Biochemist: The target is an HPr family phosphocarrier protein from Pasteurellaceae: MANLLDPQCQQQLLNGSATQVVAALQGKVEEVPATANTTASATSTASATEGQLEATFTIKNEHGLHARPSAVLINEVKKYKSTIQVKNIDRDTGFVNAKSLMKVVGLGTTKGQRLCFIAQGEDAEQALKGIGEAINAGLGE

The starting design is a 70-residue minibinder: SDDDEEAAELIRLIRENPDLTEEEKREILKYLRELKERDPEAHRRFVKDFLENFEEIVRILKEARRRENG

Structure prediction before any mutation:
Amino acid sequence: MANLLDPQCQQQLLNGSATQVVAALQGKVEEVPATANTTASATSTASATEGQLEATFTIKNEHGLHARPSAVLINEVKKYKSTIQVKNIDRDTGFVNAKSLMKVVGLGTTKGQRLCFIAQGEDAEQALKGIGEAINAGLGE
Amino acid sequence: SDDDEEAAELIRLIRENPDLTEEEKREILKYLRELKERDPEAHRRFVKDFLENFEEIVRILKEARRRENG
């Protein structure tokens, strides 16, 4: 008896929005079990998370998110109108406002730790992409 | 000591800077106090880093504030 679902990653997009594209670009989306099947049925068209995207990035800065790289990060975050929150997965923090320098610094992020960003709004996709690019570029370091 | 002098200089620069809002000043100074109590070595590194990049950090905060307000 097989209770293992084969996740086919096809359940997204029922909203016709491009917001799920960012998750696919991360390549690590939890792969919703697409066998939730596209029941093209309208019932699931009202996804409550339609404008909310999530992405995780690893901090590479040798000394973590100290003051300057944190400032560079929030400057990138503030380019977007979306509501953006961030937590440090490896320290098991709660989400904080990613547009606040002190909240970001307060996550205590060190080299190699992972930050999870949640963005909600019309530019959420662009926000997560820009944040990821900034982090991968080293946040000015 | 040099560490105490750097912390005092940063506090003065923050308090006297016309480009920081009063809310920003309060948040930064509060964080400095709390960090010093919690982790004095992290406080020292934070102070040195902030001092070395003071003008850029303030400019970034000012720019970010303008973006937020439109």

Where do they meet?

Structural biologist: The binder's second and third helices cover a mostly helical site. There the target offers hydrophobic A67, A71, V72, L101, M102 and V105, alongside polar H66 and N75 and positively charged R68, K78 and K79. Nothing here is measured in a lab; the structures and the verdict on each edit are computed.

Biochemist: What does L61R do to the binder?

Structural biologist: Predicted affinity decreases sharply. L61, in helix 3, rests against the target's L101, and with arginine the complex has no reliable placement. A charged group probably fits poorly against that hydrophobic surface.

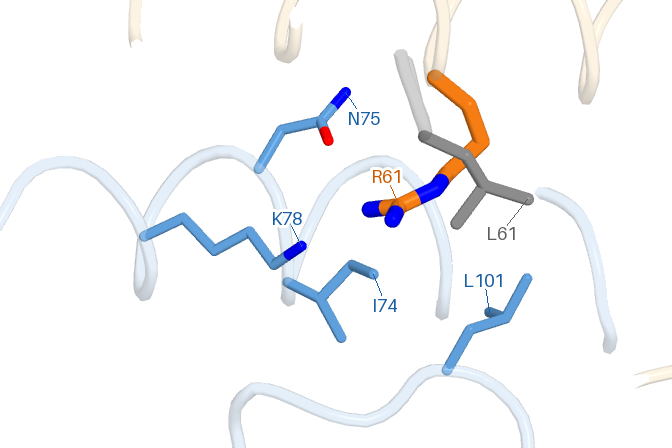
L61R beside target I74, N75, K78 and L101, with the old side chain gray, the new one orange and target residues blue. The close-ups each come from a single predicted structure, whose polar contacts are dashed; the text counts only contacts that most of the models share.

Biochemist: And I60E, next door?

Structural biologist: The predicted effect is negative. Isoleucine lies against target A71 and N75, while the glutamate candidate docks uncertainly. Partly burying a carboxylate is likely costly.

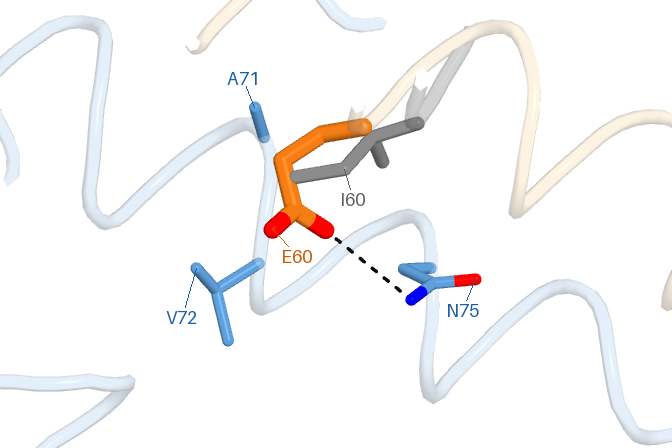
I60E with target A71, V72 and N75.

Biochemist: How about K36R, N53D and E68A together?

Structural biologist: This candidate scores above the start and becomes the working design. In helix 3, D53 turns a hydrogen bond with target R68 into a salt bridge. The binder's own residue 68 gives up its salt bridge to target K78, and binder D49 loses a hydrogen bond to target H66. Position 36, in helix 2, has no lasting contact. The new charge pair may help, but no edit is isolated.

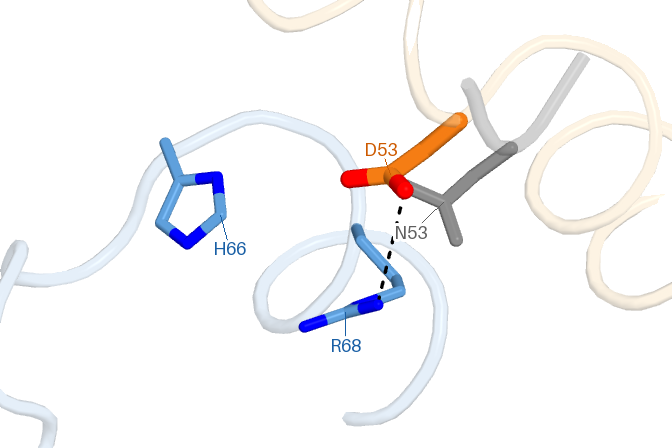
N53D with target H66 and R68.

Biochemist: What comes of E56D?

Structural biologist: The modelled interaction gets stronger, so the edit is kept. Both acids, in helix 3, form a salt bridge with target R68. The shorter one may hold that arginine more favorably, even though binder D53 loses its bridge and binder R59 now brings a like charge near it.

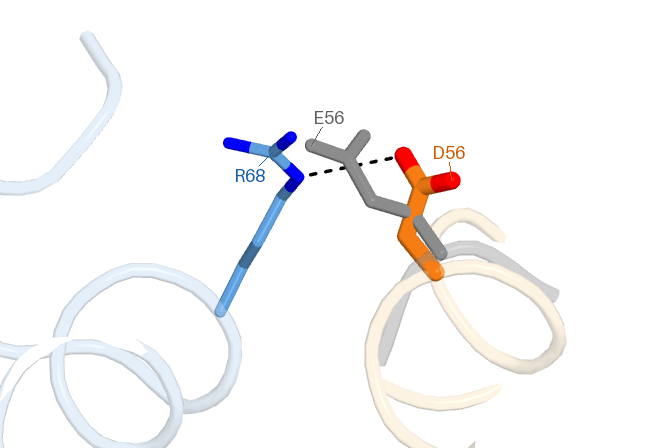
E56D with target R68.

Biochemist: And E34G, in helix 2?

Structural biologist: It is predicted to be neutral and is not kept. Neither side chain at 34 holds a contact with the target.

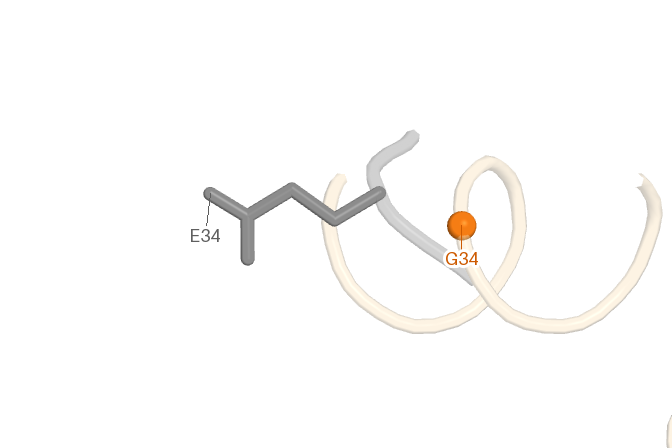
E34G, with no target residue near enough to draw.

Biochemist: Suppose we combine D53S, D56S and I60T.

Structural biologist: That scores far below the working design. S53 still touches target R68, but S56 hardly reaches it and the salt bridge disappears. T60 retains target A71 and N75 but loses V72. Lost charge pairing and reduced hydrophobic contact could both contribute.

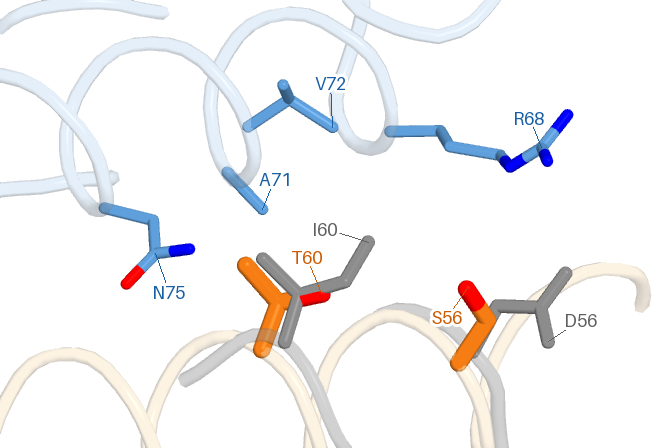
I60T and D56S with target R68, A71, V72 and N75.

Biochemist: What about K30E?

Structural biologist: Predicted affinity increases, and E30 joins the working design. This helix 2 position has no stable target contact before or after, though binder R67 gains a hydrogen bond to target N75. A more negative binder may suit this positive site, but direct contacts don't explain the gain.

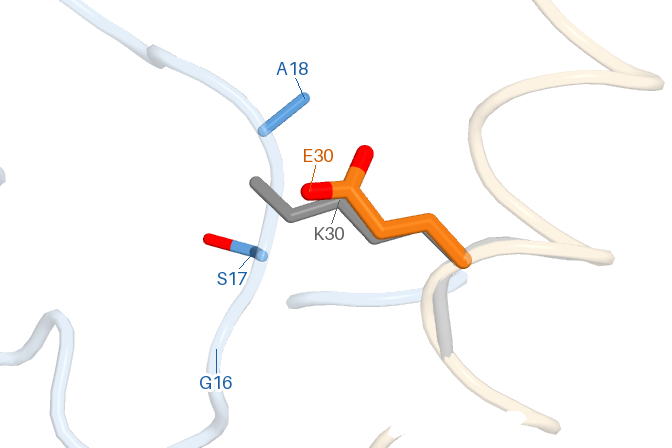
K30E with target G16, S17 and A18, the old binder laid onto the new pose.

Biochemist: And E27R, a turn earlier?

Structural biologist: It is predicted to be strongly deleterious. Glutamate only grazes target S100 and M102, yet arginine leaves the binder without a dependable pose. Such light contacts don't account for that; the added bulk or reversed charge might.

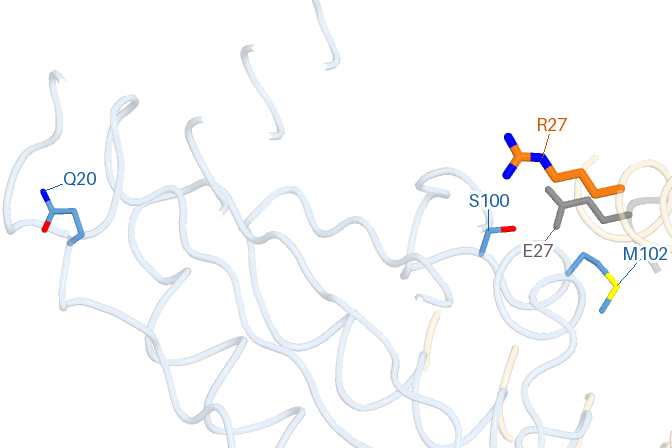
E27R with target Q20, S100 and M102.

Biochemist: What does D4E do?

Structural biologist: The predicted effect is neutral, so D4 stays. Neither acid at this helix 1 position engages the target. Elsewhere, binder A68 slips off target K78 at no evident cost.

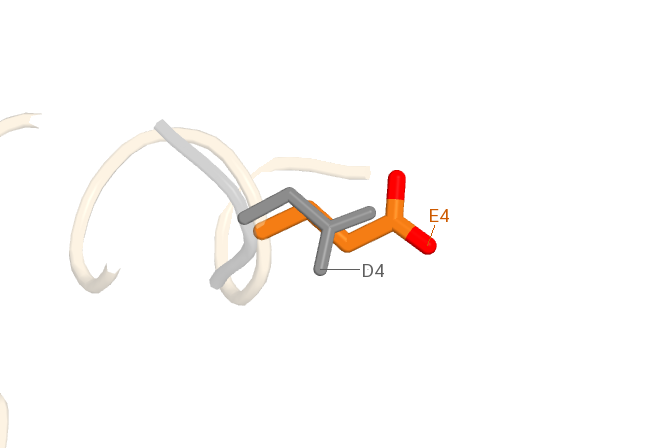
D4E, with no target residue within drawing range.

Biochemist: How does E27K fare?

Structural biologist: It scores below the working design, though less severely than arginine. Lysine brushes target M102 but loses S100, and binder A68 again leaves target K78. Since both basic replacements do poorly, positive charge seems unwelcome at 27.

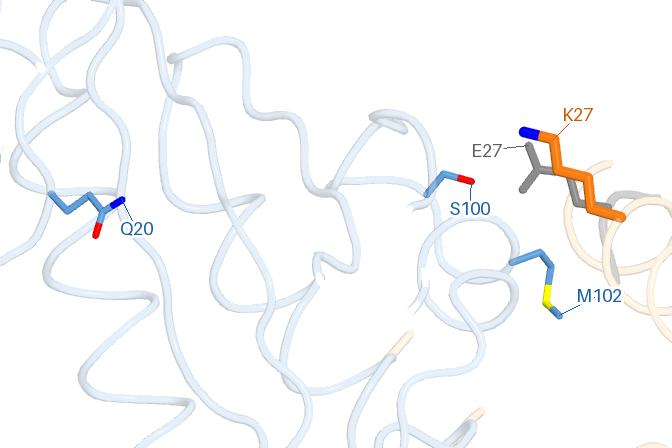
E27K with target Q20, S100 and M102.

Biochemist: And I60A?

Structural biologist: The modelled interaction gets much weaker. I60 covers target A71, V72 and N75, and with alanine no trustworthy pose emerges. A methyl group is presumably too small to fill that space, so being nonpolar is not enough.

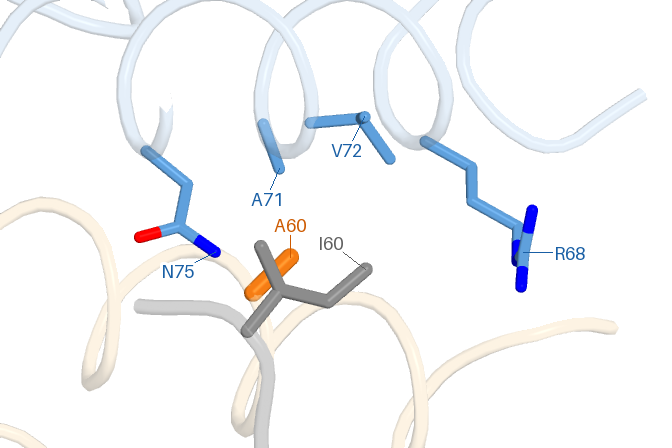
I60A with target R68, A71, V72 and N75, the variant laid onto the earlier design's pose.

Biochemist: What happens with D2N?

Structural biologist: Predicted affinity is essentially unchanged, and the edit is dropped. Residue 2, at the start of helix 1, forms no lasting target contact either way.

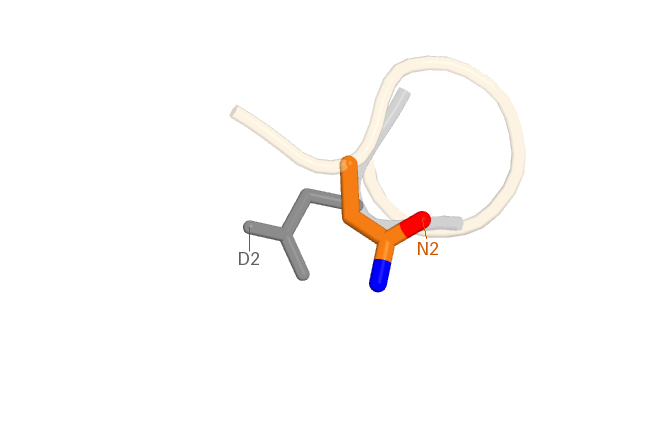
D2N, with no target residue close enough to show.

Biochemist: What about E63Y, in helix 3?

Structural biologist: It scores level with the working design, which keeps E63. Tyrosine lies against target N75, which glutamate only skims, while binder A68 loses touch with target K78. Extra contact does not automatically raise predicted affinity.

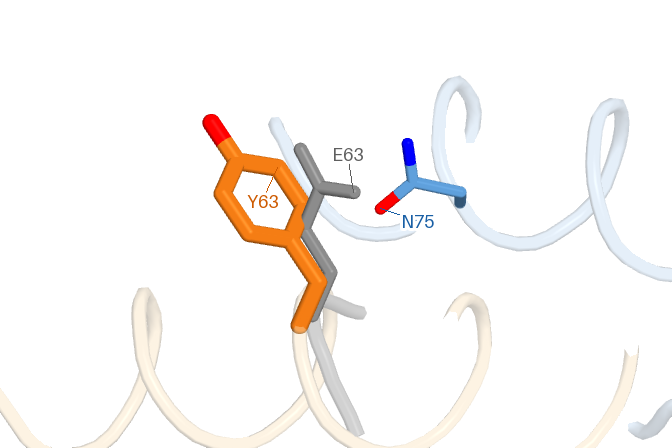
E63Y with target N75.

Biochemist: Take R38E, D49S and D53S together.

Structural biologist: The predicted effect is strongly negative. D49, in helix 3, hydrogen-bonds to target H66 in the working design, whereas serine scarcely reaches it. S53 still touches target R68 but has no charge, and position 38, in helix 2, stays out of contact. Removing two acids beside H66 and R68 is a plausible cause, though the edits can't be separated.

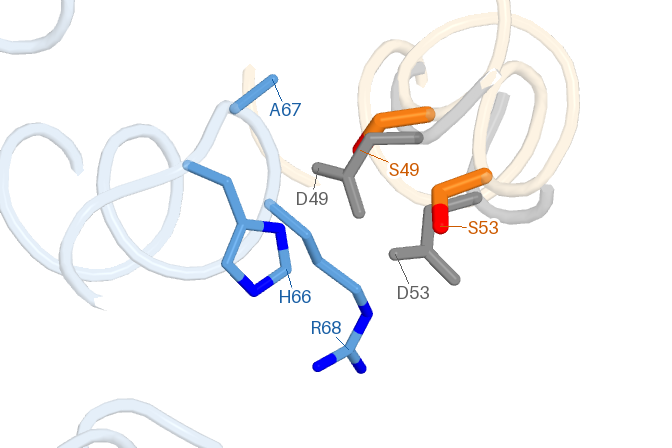
D49S and D53S with target H66, A67 and R68.

Biochemist: And D4E paired with T21S?

Structural biologist: The pair is predicted to be beneficial, and both are carried forward. Neither residue 4 nor loop residue 21 holds a target contact, before or after, and binder A68 comes off target K78. D4E alone is neutral, which points to T21S or the combination, but the contacts offer no explanation.

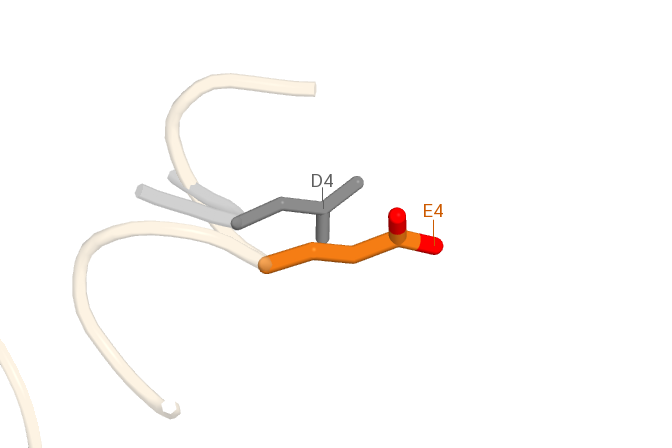
D4E, with no target residue near enough to appear.

Biochemist: What of E6L, N17S and D56E?

Structural biologist: Predicted affinity decreases steeply. Position 6, in helix 1, and position 17, in a loop, remain out of contact. E56 keeps the salt bridge to target R68, binder D53 regains its own, and binder R59 no longer crowds that arginine. This looks favorable, so the contacts don't explain the drop. It agrees with the earlier preference for aspartate at 56, although the other edits may contribute.

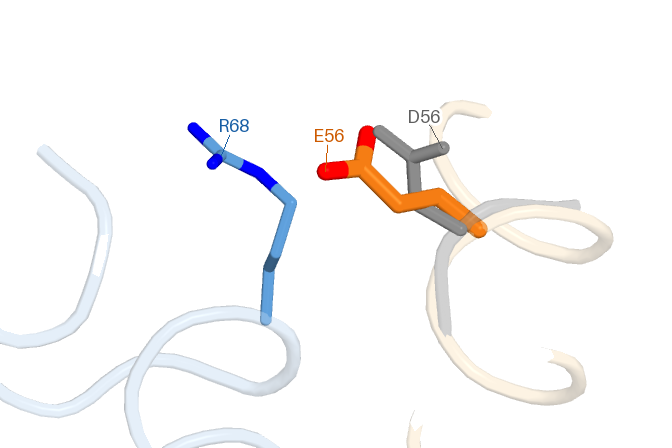
D56E with target R68.

Biochemist: How do F46L, I60L and E63P fare, all in helix 3?

Structural biologist: They score below the working design. F46 lies on target M102 and V105, while leucine only grazes A67 and V105. L60 keeps isoleucine's partners, and P63 loses a light touch on target N75. Binder Y31 leaves target V105 and binder A64 leaves target N75, despite gains that include a salt bridge from binder E24 to target K78. Losing the aromatic ring could be responsible, as could proline distorting the helix.

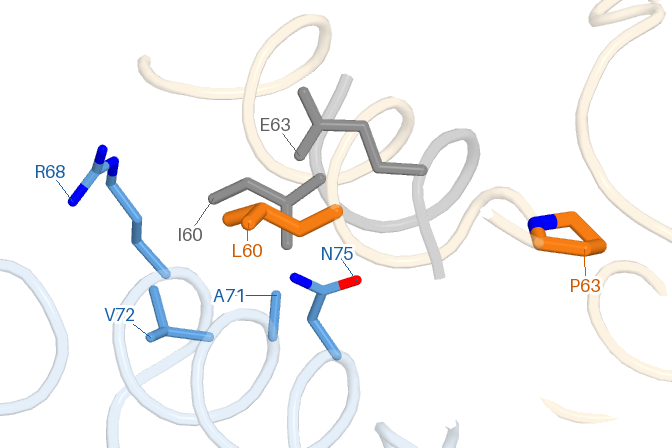
I60L and E63P with target R68, A71, V72 and N75.

Biochemist: And F50I, A64Y and R67K, in the same helix?

Structural biologist: The modelled interaction gets far weaker, and the pose becomes uncertain. Beforehand, binder F50 rests on target A67, binder A64 sits against target N75, and binder R67 hydrogen-bonds to N75 and lies along target K79. Tyrosine may crowd the space alanine fits, or the other edits may remove useful contacts; none can be singled out.

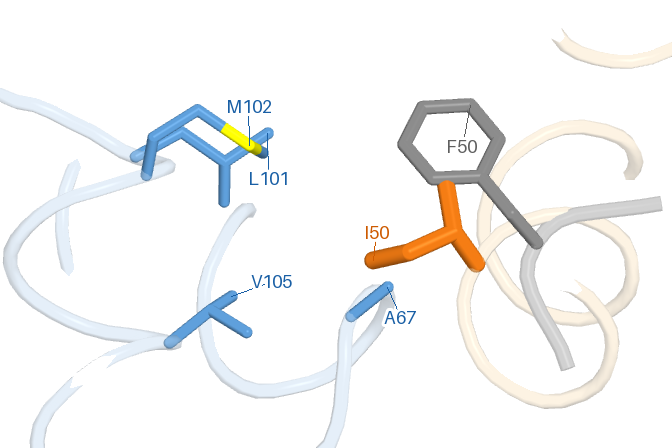
F50I with target A67, L101, M102 and V105, the variant laid onto the earlier design's pose.

Biochemist: Which design comes out best overall?

Structural biologist: The one carrying D4E, T21S, K30E, K36R, N53D, E56D and E68A, which scores far above the start and has a confidently predicted interface: SDDEEEAAELIRLIRENPDLSEEEKREILEYLRELRERDPEAHRRFVKDFLEDFEDIVRILKEARRRANG

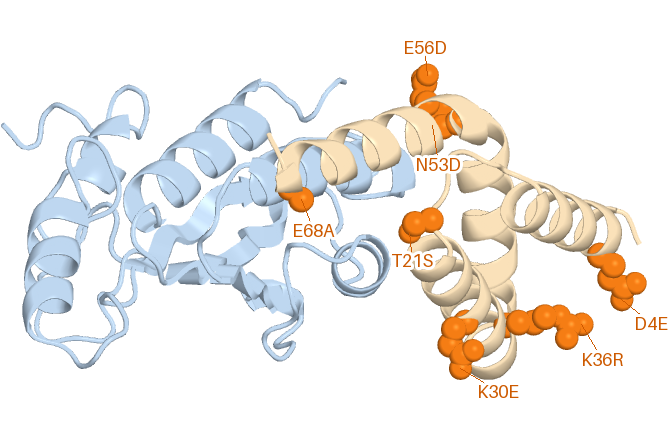
The final complex, with the target pale blue, the binder pale orange and side chains that differ from the start as orange spheres.

Biochemist: So what does this target want from a binder?

Structural biologist: The predictions favor a hydrophobic center with acids at its edge. Binder I28, Y31 and F46 cover target M102, with the two aromatics also on V105, while binder F50 and I57 cover target A67. The clearest single-edit evidence is for sizeable nonpolar side chains at binder 60, against target A71, V72 and N75, and at 61, against target I74 and L101.

The favored aspartates are at binder 49, facing target H66, and at 53 and 56, facing target R68, with 56 the best supported. Glutamate is preferred to lysine at binder 30. Binder A64 and R67 meet target N75, though their individual worth is untested.

The predictions argue against charge or a tiny side chain at 60, arginine at 61 and basic residues at 27. More tentatively, since those edits come in groups, they discourage stripping the acids from helix 3, replacing its phenylalanines or putting proline into it.